# Recognition of a Bastillevirus membrane-bound protein by a nanobody

The target, a membrane-bound protein from Bastillevirus or possibly one domain of it: MFTLYTFTYGALCKHDFDDAKSALTFMVAGVDAGDFTPASLWERTPEGSRVVFNRKELRDIYIKS

The starting nanobody: EVQLVESGGGLVQTGDSLRLSCAASGSIFDIDSMAWFRQAPGKQRELVARVFDDGDTRYADFAKVRFTISRDTAKQTVYLQMSSLRPEDTAVYYCAVEWGDDNYWGQGTQVTVSS

Predicted structure:
């Protein structure tokens, strides 16, 4: 499971996804619509949670997309 | 508090050029990105172009050839040079600024392109 954290009017929000590609597609569309600013992408596994992409990495993905 | 002052919109003919300007003022420092969005009646707001603090840019597909975004960091001002304007470019154009975790928006400036 993947969780995208975003900022909307300064408030931290989270969005859950089955896979990373779905999370990144949602991130690009939302930033292009002016809906939010991306914060980070996390993966949740039986072993725990880890950061997949930080803010700078999400920005780079957004720019290239 | 960030204030955004937009200018440069108006009524033009197909094929004309326009330059939009947006100045960010107030207690401004370390703006992460500046952008132009547009919204036509009955449509969703859409990105036109964005420029980041390091100069990287992103353009919507419709804007890649005809529009150029630029930023004067010393003035905290963003520009949109629009060329070869078409009736489908008619919209309210909004300036947006990403500062920290917040986004700030201008009031919008109308661009109308007649046949």
């Amino acid at each position: 499971m993947f969780t995208l954290y975003t900022f909307t009017y300064g408030a931290l929000c989270k969005h859950d996804f089955d896979d990373a590609k779905s999370a990144l597609t949602f991130m690009v569309a939302g930033v292009d619509a002016g809906d939010f600013t991306p914060a980070s992408l996390w993966e949740r596994t039986p072993e725990g949670s880890r950061v997949v992409f930080n803010r700078k990495e999400l920005r780079d993905i957004y720019i290239k997309s | 508090e960030v204030q955004l002052v937009e200018s440069g919109g108006g009524l033009v003919q197909t094929g004309d050029s326009l330059r939009l300007s947006c100045a960010a003022s107030g207690s401004i420092f370390d703006i992460d990105s500046m952008a132009w969005f547009r919204q036509a009646p009955g449509k969703q707001r859409e990105l036109v172009a964005r420029v980041f603090d390091d100069g990287d840019t992103r353009y919507a597909d419709f804007a890649k050839v005809r529009f150029t975004i630029s930023r004067d960091t010393a003035k905290q001002t963003v520009y949109l040079q629009m060329s070869s304007l078409r009736p489908e470019d008619t919209a309210v154009y909004y300036c947006a600024v990403e500062w920290g975790d917040d986004n700030y928006w201008g009031q919008g400036t109308q661009v109308t392109v007649s046949s």

The site combined helices bearing target D32, R55, R59, Y62 and I63, a loop through G34 and D35, and strands carrying F7 and T37. The binder's framework met target residues 32–35, CDR2 lay against target R59, Y62 and I63, and CDR3 reached target F7, T37 and R55. Numbering is sequential along each chain and follows no antibody scheme.

All structures and binding effects described here were computed, and none was measured. Each mutant was built on the best design so far, the incumbent, and compared with it.

## 1. R58→H and N103→S

This mutant was predicted to bind far less strongly than the starting design, which remained the incumbent. Binder R58 had formed a salt bridge with target D32 and hydrogen bonds with target Y62 and S65, while binder N103 had hydrogen-bonded to target T37. The shorter replacements may have lacked the reach, but the mutant could not be placed reliably, and neither mutation could be blamed alone.

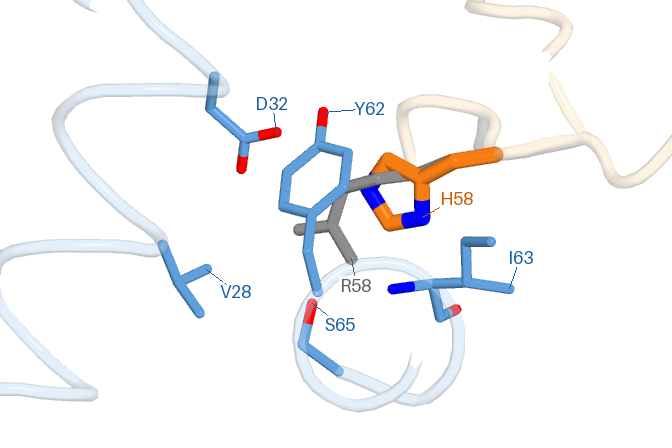
R58→H near target D32, Y62 and S65, with the old side chain gray, the new one orange and target residues blue. Dashes in these pictures mark polar contacts in a single prediction; the text follows the consensus of the predictions, so the two can differ.

## 2. R50→K and D56→S

According to the prediction, these CDR2 mutations made the binder better at holding the target, and both were kept. Binder position 50 only grazed target V31 and Y62 with either residue, and S56 rested against target I63 as the aspartate had. The contacts did not explain the gain.

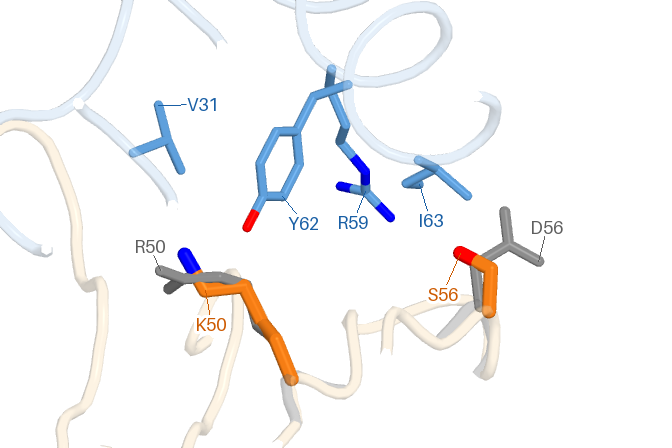
R50→K and D56→S near target V31, Y62 and I63.

## 3. E98→D

With E98→D, affinity was expected to stay about level, so the incumbent stood. The shorter acid still touched target T37 but lost the hydrogen bond to it and the salt bridge to target R55. New hydrogen bonds from binder D101 and N103 to the target backbone, at G10 and Y9 respectively, may have compensated.

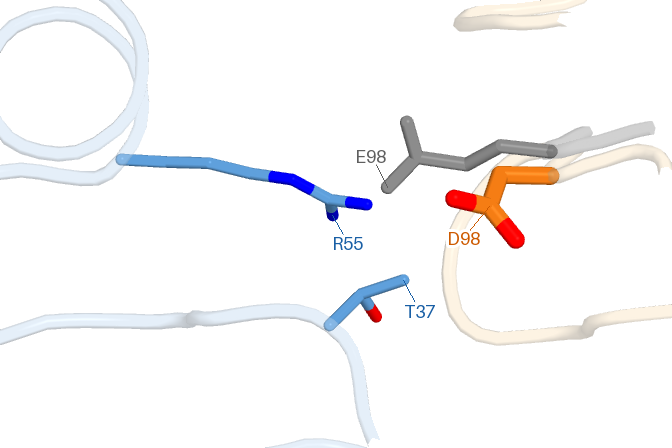
E98→D near target T37 and R55.

## 4. R58→K

The R58→K mutant seemed, as modelled, to bind more strongly, and it became the incumbent. Lysine gave up the salt bridge to target D32 but retained hydrogen bonds to target S65 and the Y62 backbone, and lay against both Y62 and I63. Elsewhere, binder D101 gained a backbone hydrogen bond with target G10, while binder S56 eased off target I63 and binder E98 lost its pairing with target R55. A slimmer, flexible cation perhaps fitted this helix end better.

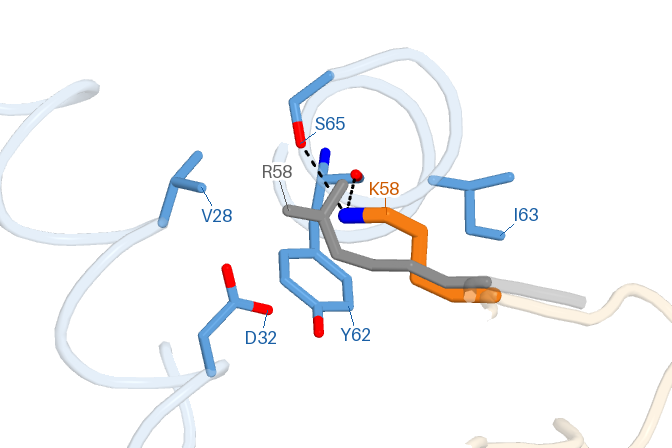
R58→K near target D32, Y62, I63 and S65.

## 5. F52→S and D54→E

The prediction had this pair holding the target far worse, and it was discarded. Binder F52 had nestled against target R59, Y62 and I63, and binder D54 had paired with that same arginine. No dependable complex emerged. Loss of the broad aromatic surface was a plausible cause, although the longer acid may have contributed.

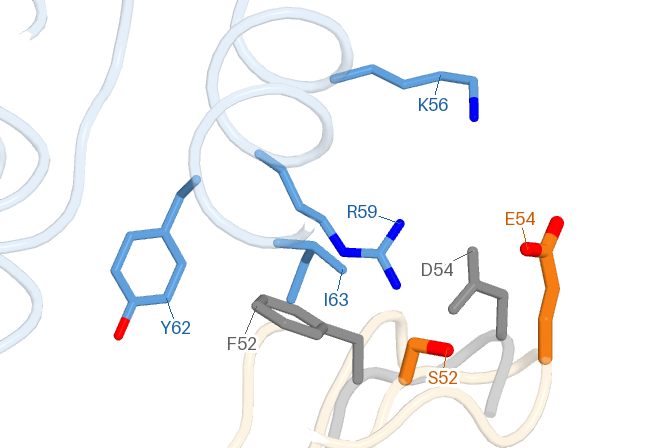
F52→S and D54→E near target R59, Y62 and I63.

## 6. F52→L and D54→W

With these mutations, computed affinity fell sharply, and the incumbent stayed. The binding geometry was again uncertain. Leucine preserved hydrophobicity without the flat ring, while tryptophan put neutral bulk where an acid had met target R59. Either could have disrupted the fit.

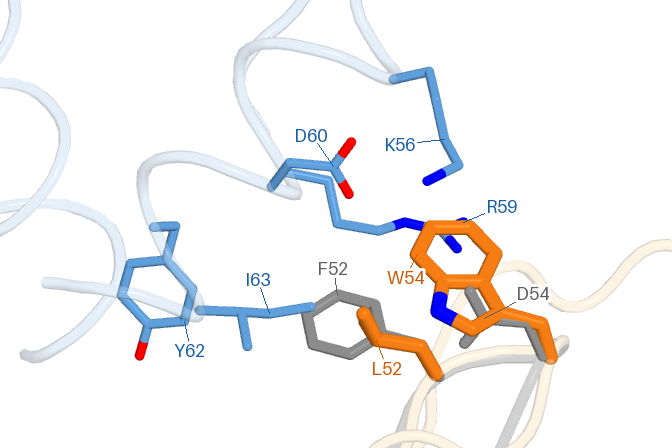
F52→L and D54→W, overlaid on the earlier design's pose, near target R59, Y62 and I63.

## 7. S56→L and D101→N

This mutant was predicted to bind about as strongly as the incumbent and was not adopted. Leucine made fuller contact with target I63. Binder N101 stayed against target F7 but lost the aspartate's salt bridge to R55 and backbone bond to G10, whose backbone now bonded to binder D102. Gains and losses may have cancelled.

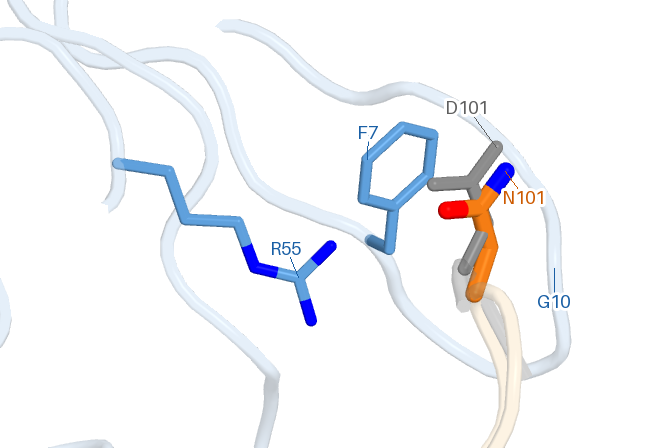
D101→N near target F7, G10 and R55.

## 8. E98→Q and N103→H

According to the prediction, these mutations weakened the binder's hold, and neither was kept. Binder Q98 touched target T37 without the glutamate's hydrogen bond. Binder H103 preserved the asparagine's bond to T37 and also reached target F36, but that added contact apparently did not offset the costs of the pair.

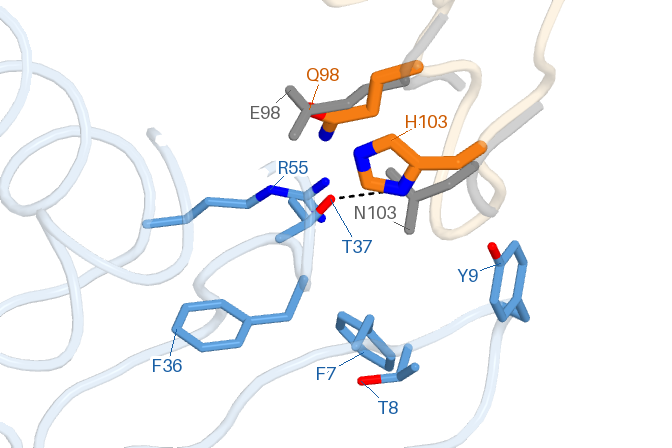
E98→Q and N103→H near target F36, T37 and R55.

## 9. D53→K and D54→T

After these mutations, affinity was expected to drop steeply, and the mutant was set aside. Both binder aspartates had formed salt bridges with target R59, whereas neither replacement held a lasting contact. The lysine probably also repelled the arginine. Farther away, CDR3 lost the hydrogen bond from E98 to target T37, among other shifts.

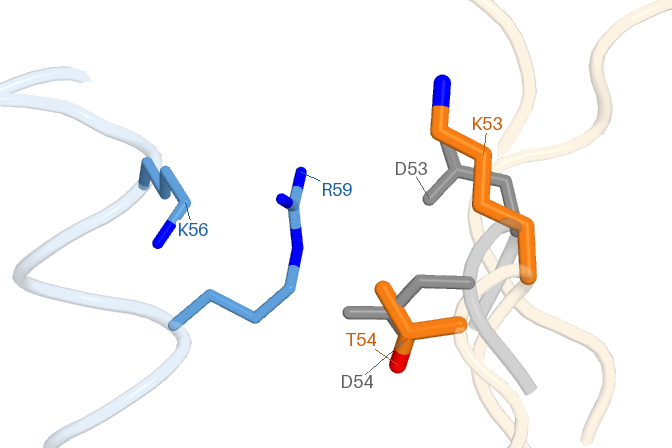
D53→K and D54→T near target K56 and R59.

## 10. D53→Y

The D53→Y mutant appeared in the model to bind far less strongly than the incumbent and was dropped. A bulky neutral ring replaced a salt-bridge partner of target R59, and no trustworthy arrangement was found. The remaining acid, binder D54, was evidently not enough.

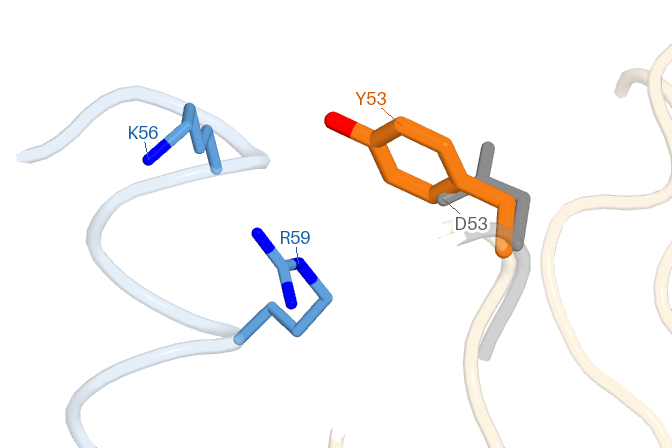
D53→Y near target K56 and R59.

## 11. D53→L and N103→D

By the prediction, this pair left the binder much worse at holding the target, so the incumbent remained. Binder D103 maintained the hydrogen bond to target T37, but L53 lost hold of target R59. Leucine roughly resembles aspartate in shape, which pointed to the missing charge as the likelier cause.

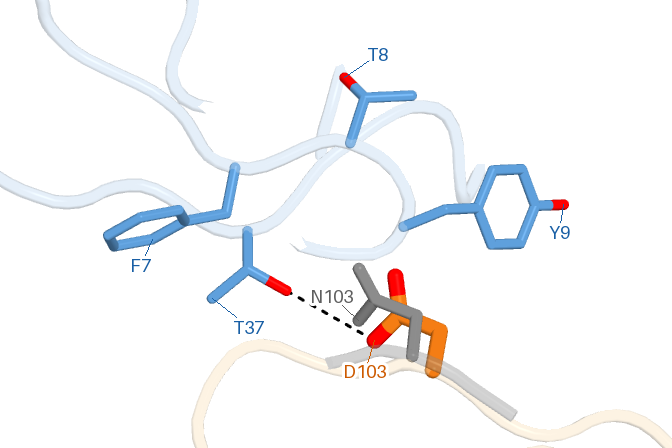
N103→D near target Y9 and T37.

## 12. D53→Q

With D53→Q alone, predicted affinity fell heavily, and the mutation was rejected. Glutamine can form hydrogen bonds, yet it found no stable contact in place of the salt bridge to target R59. Polarity without negative charge seemed insufficient here.

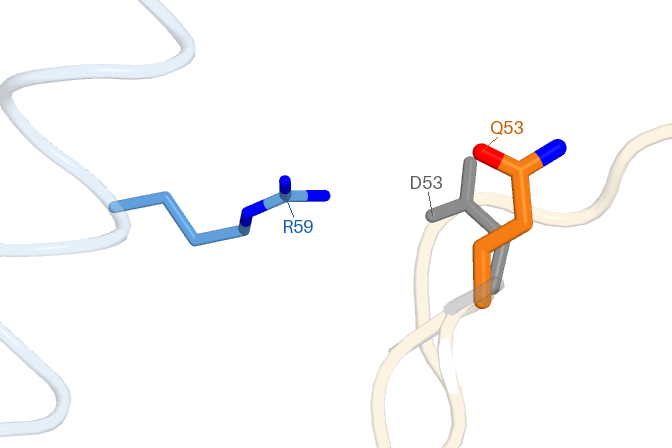
D53→Q near target R59.

## 13. D53→Y and S56→L

This mutant was computed to bind less strongly than the incumbent and was not retained. Binder Y53 merely brushed target R59, while L56 settled against target I63. The binder's own D32 gained a salt bridge to target R55, and binder D102 replaced D101 in bonding to target G10. The setback was smaller than with D53→Y alone, suggesting that leucine cushioned it.

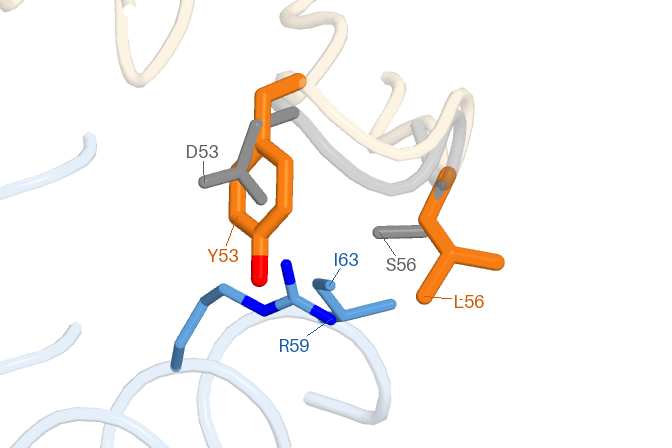
D53→Y and S56→L near target R59 and I63.

## 14. S56→M and D101→E

According to the prediction, these mutations made the hold neither better nor worse, and the incumbent stood. Methionine leaned more fully on target I63 than serine had. Binder E101 kept the contacts with target F7 and G10 but lost the salt bridge to R55, which again appeared expendable.

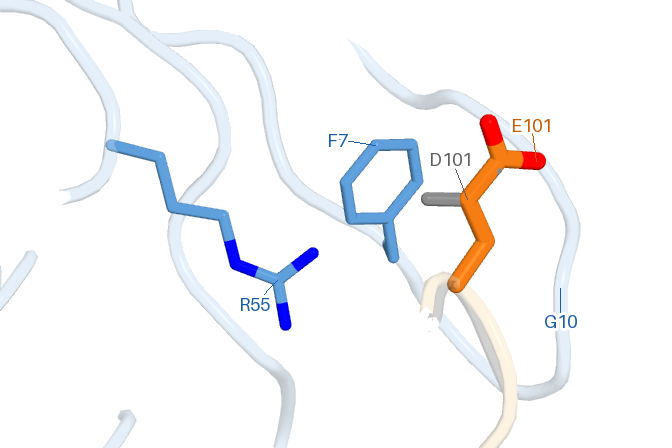
D101→E near target F7, G10 and R55.

## 15. G100→I and N103→I

With these isoleucines, affinity was expected to rise, and the mutant became the incumbent. Binder G100 had offered target R55 a backbone hydrogen bond; I100 instead lay against that arginine and bonded through its backbone to target T37. Binder I103 exchanged a hydrogen bond to T37 for close contact with target G34 and T37.

Binder D32 also paired with target R55 and R59, and binder D102 met target Y9, while binder E98 let go of T37 and D101 lost its salt bridge. Added nonpolar contact plausibly helped, though neither mutation was tested alone.

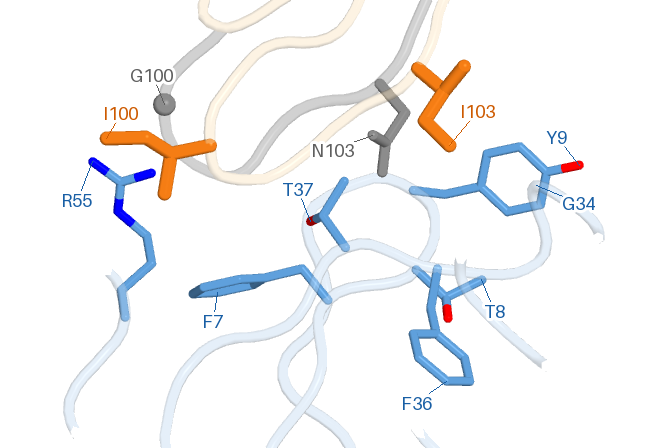
G100→I and N103→I near target G34, T37 and R55.

## 16. S56→D and I103→L

The modelled mutant bound less strongly than the incumbent and was discarded. Binder D56 pressed more closely on target I63, but L103 lost target T37 and scarcely reached G34, and binder D102 left target Y9. Isoleucine's branching near the backbone may have fitted better, although the restored acid at 56 could also have mattered.

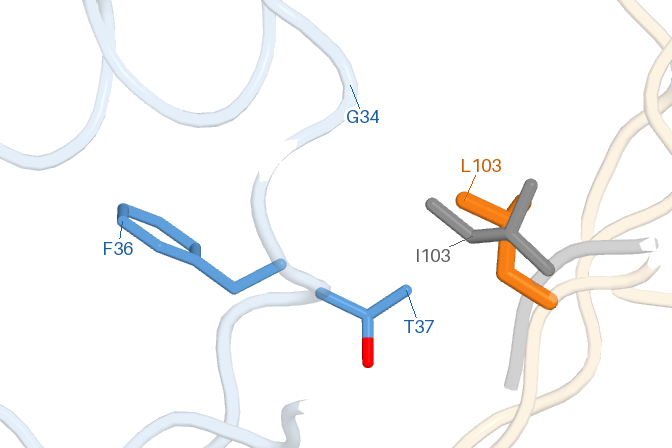
I103→L near target G34, F36 and T37.

## 17. I100→F and D102→Y

The prediction gave this pair a firmer hold on the target, and both were carried forward. Binder F100 preserved the contacts with target R55 and T37 and extended to target F7. Binder Y102 lay against target Y9, as the aspartate had. Aromatic rings probably suited these aromatic neighbours, outweighing the lost salt bridge between binder D32 and target R59, but their separate shares were unknown.

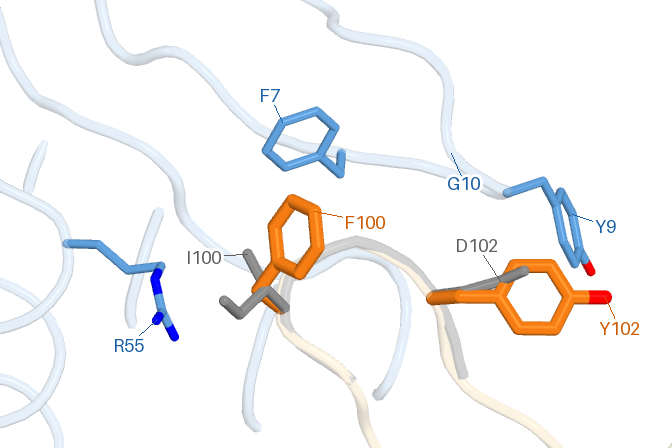
I100→F and D102→Y near target F7, Y9 and R55.

## 18. Y102→R

With Y102→R, affinity was predicted to decrease, so tyrosine stayed. Arginine still touched target Y9 and added a hydrogen bond to its backbone, while binder E98 and D101 regained salt bridges to target R55. However, binder F100 lost its contacts with target F7, T37 and R55, and the polar gains apparently did not repay that loss.

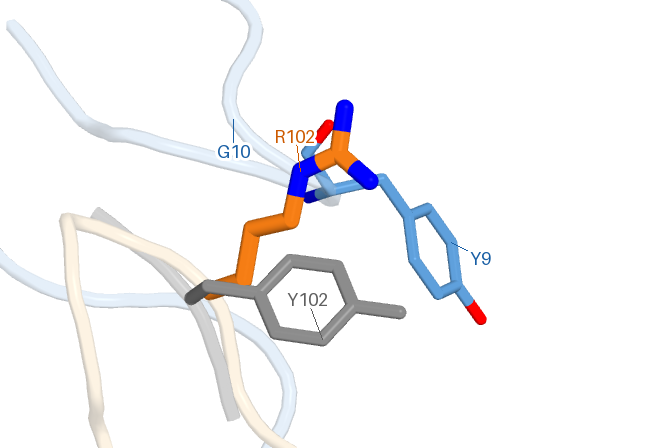
Y102→R near target Y9 and G10.

## The resulting design and the target's preferences

Mutant 17 was the best overall, predicted to bind far more strongly than the start, with a confidently modelled interface. It carried R50→K, D56→S, R58→K, G100→F, D102→Y and N103→I.

Its sequence: EVQLVESGGGLVQTGDSLRLSCAASGSIFDIDSMAWFRQAPGKQRELVAKVFDDGSTKYADFAKVRFTISRDTAKQTVYLQMSSLRPEDTAVYYCAVEWFDYIYWGQGTQVTVSS

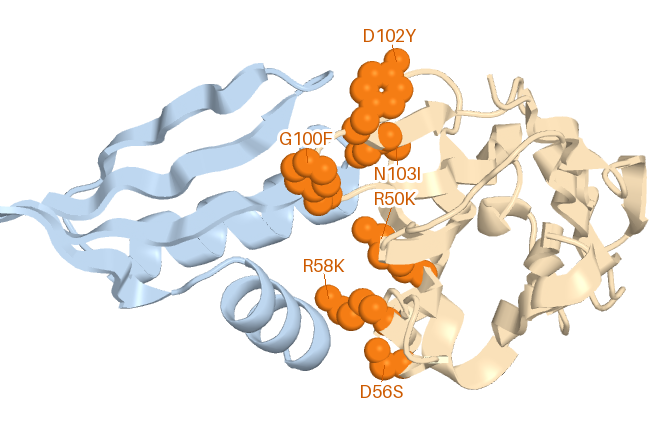
The final complex, with the target pale blue, the binder pale orange and side chains that differ from the start as orange spheres.

In CDR2, the predictions favored aspartate at 53 facing target R59, and lysine at 58 against target Y62, I63 and S65. They also supported keeping binder F52 and D54, although these were changed only in pairs. Binder positions 56 and 101 were more tolerant. Framework F37, R45, L47 and W105 covered target residues 32–35 and were never varied.

In CDR3, the predictions favored hydrophobic surface in combination: aromatics at 100 and 102 against target F7, R55 and Y9, with isoleucine at 103 against target G34 and T37. They argued against arginine at binder 102, against replacing F52 and D54 together, and most consistently against a neutral or positive side chain at binder 53.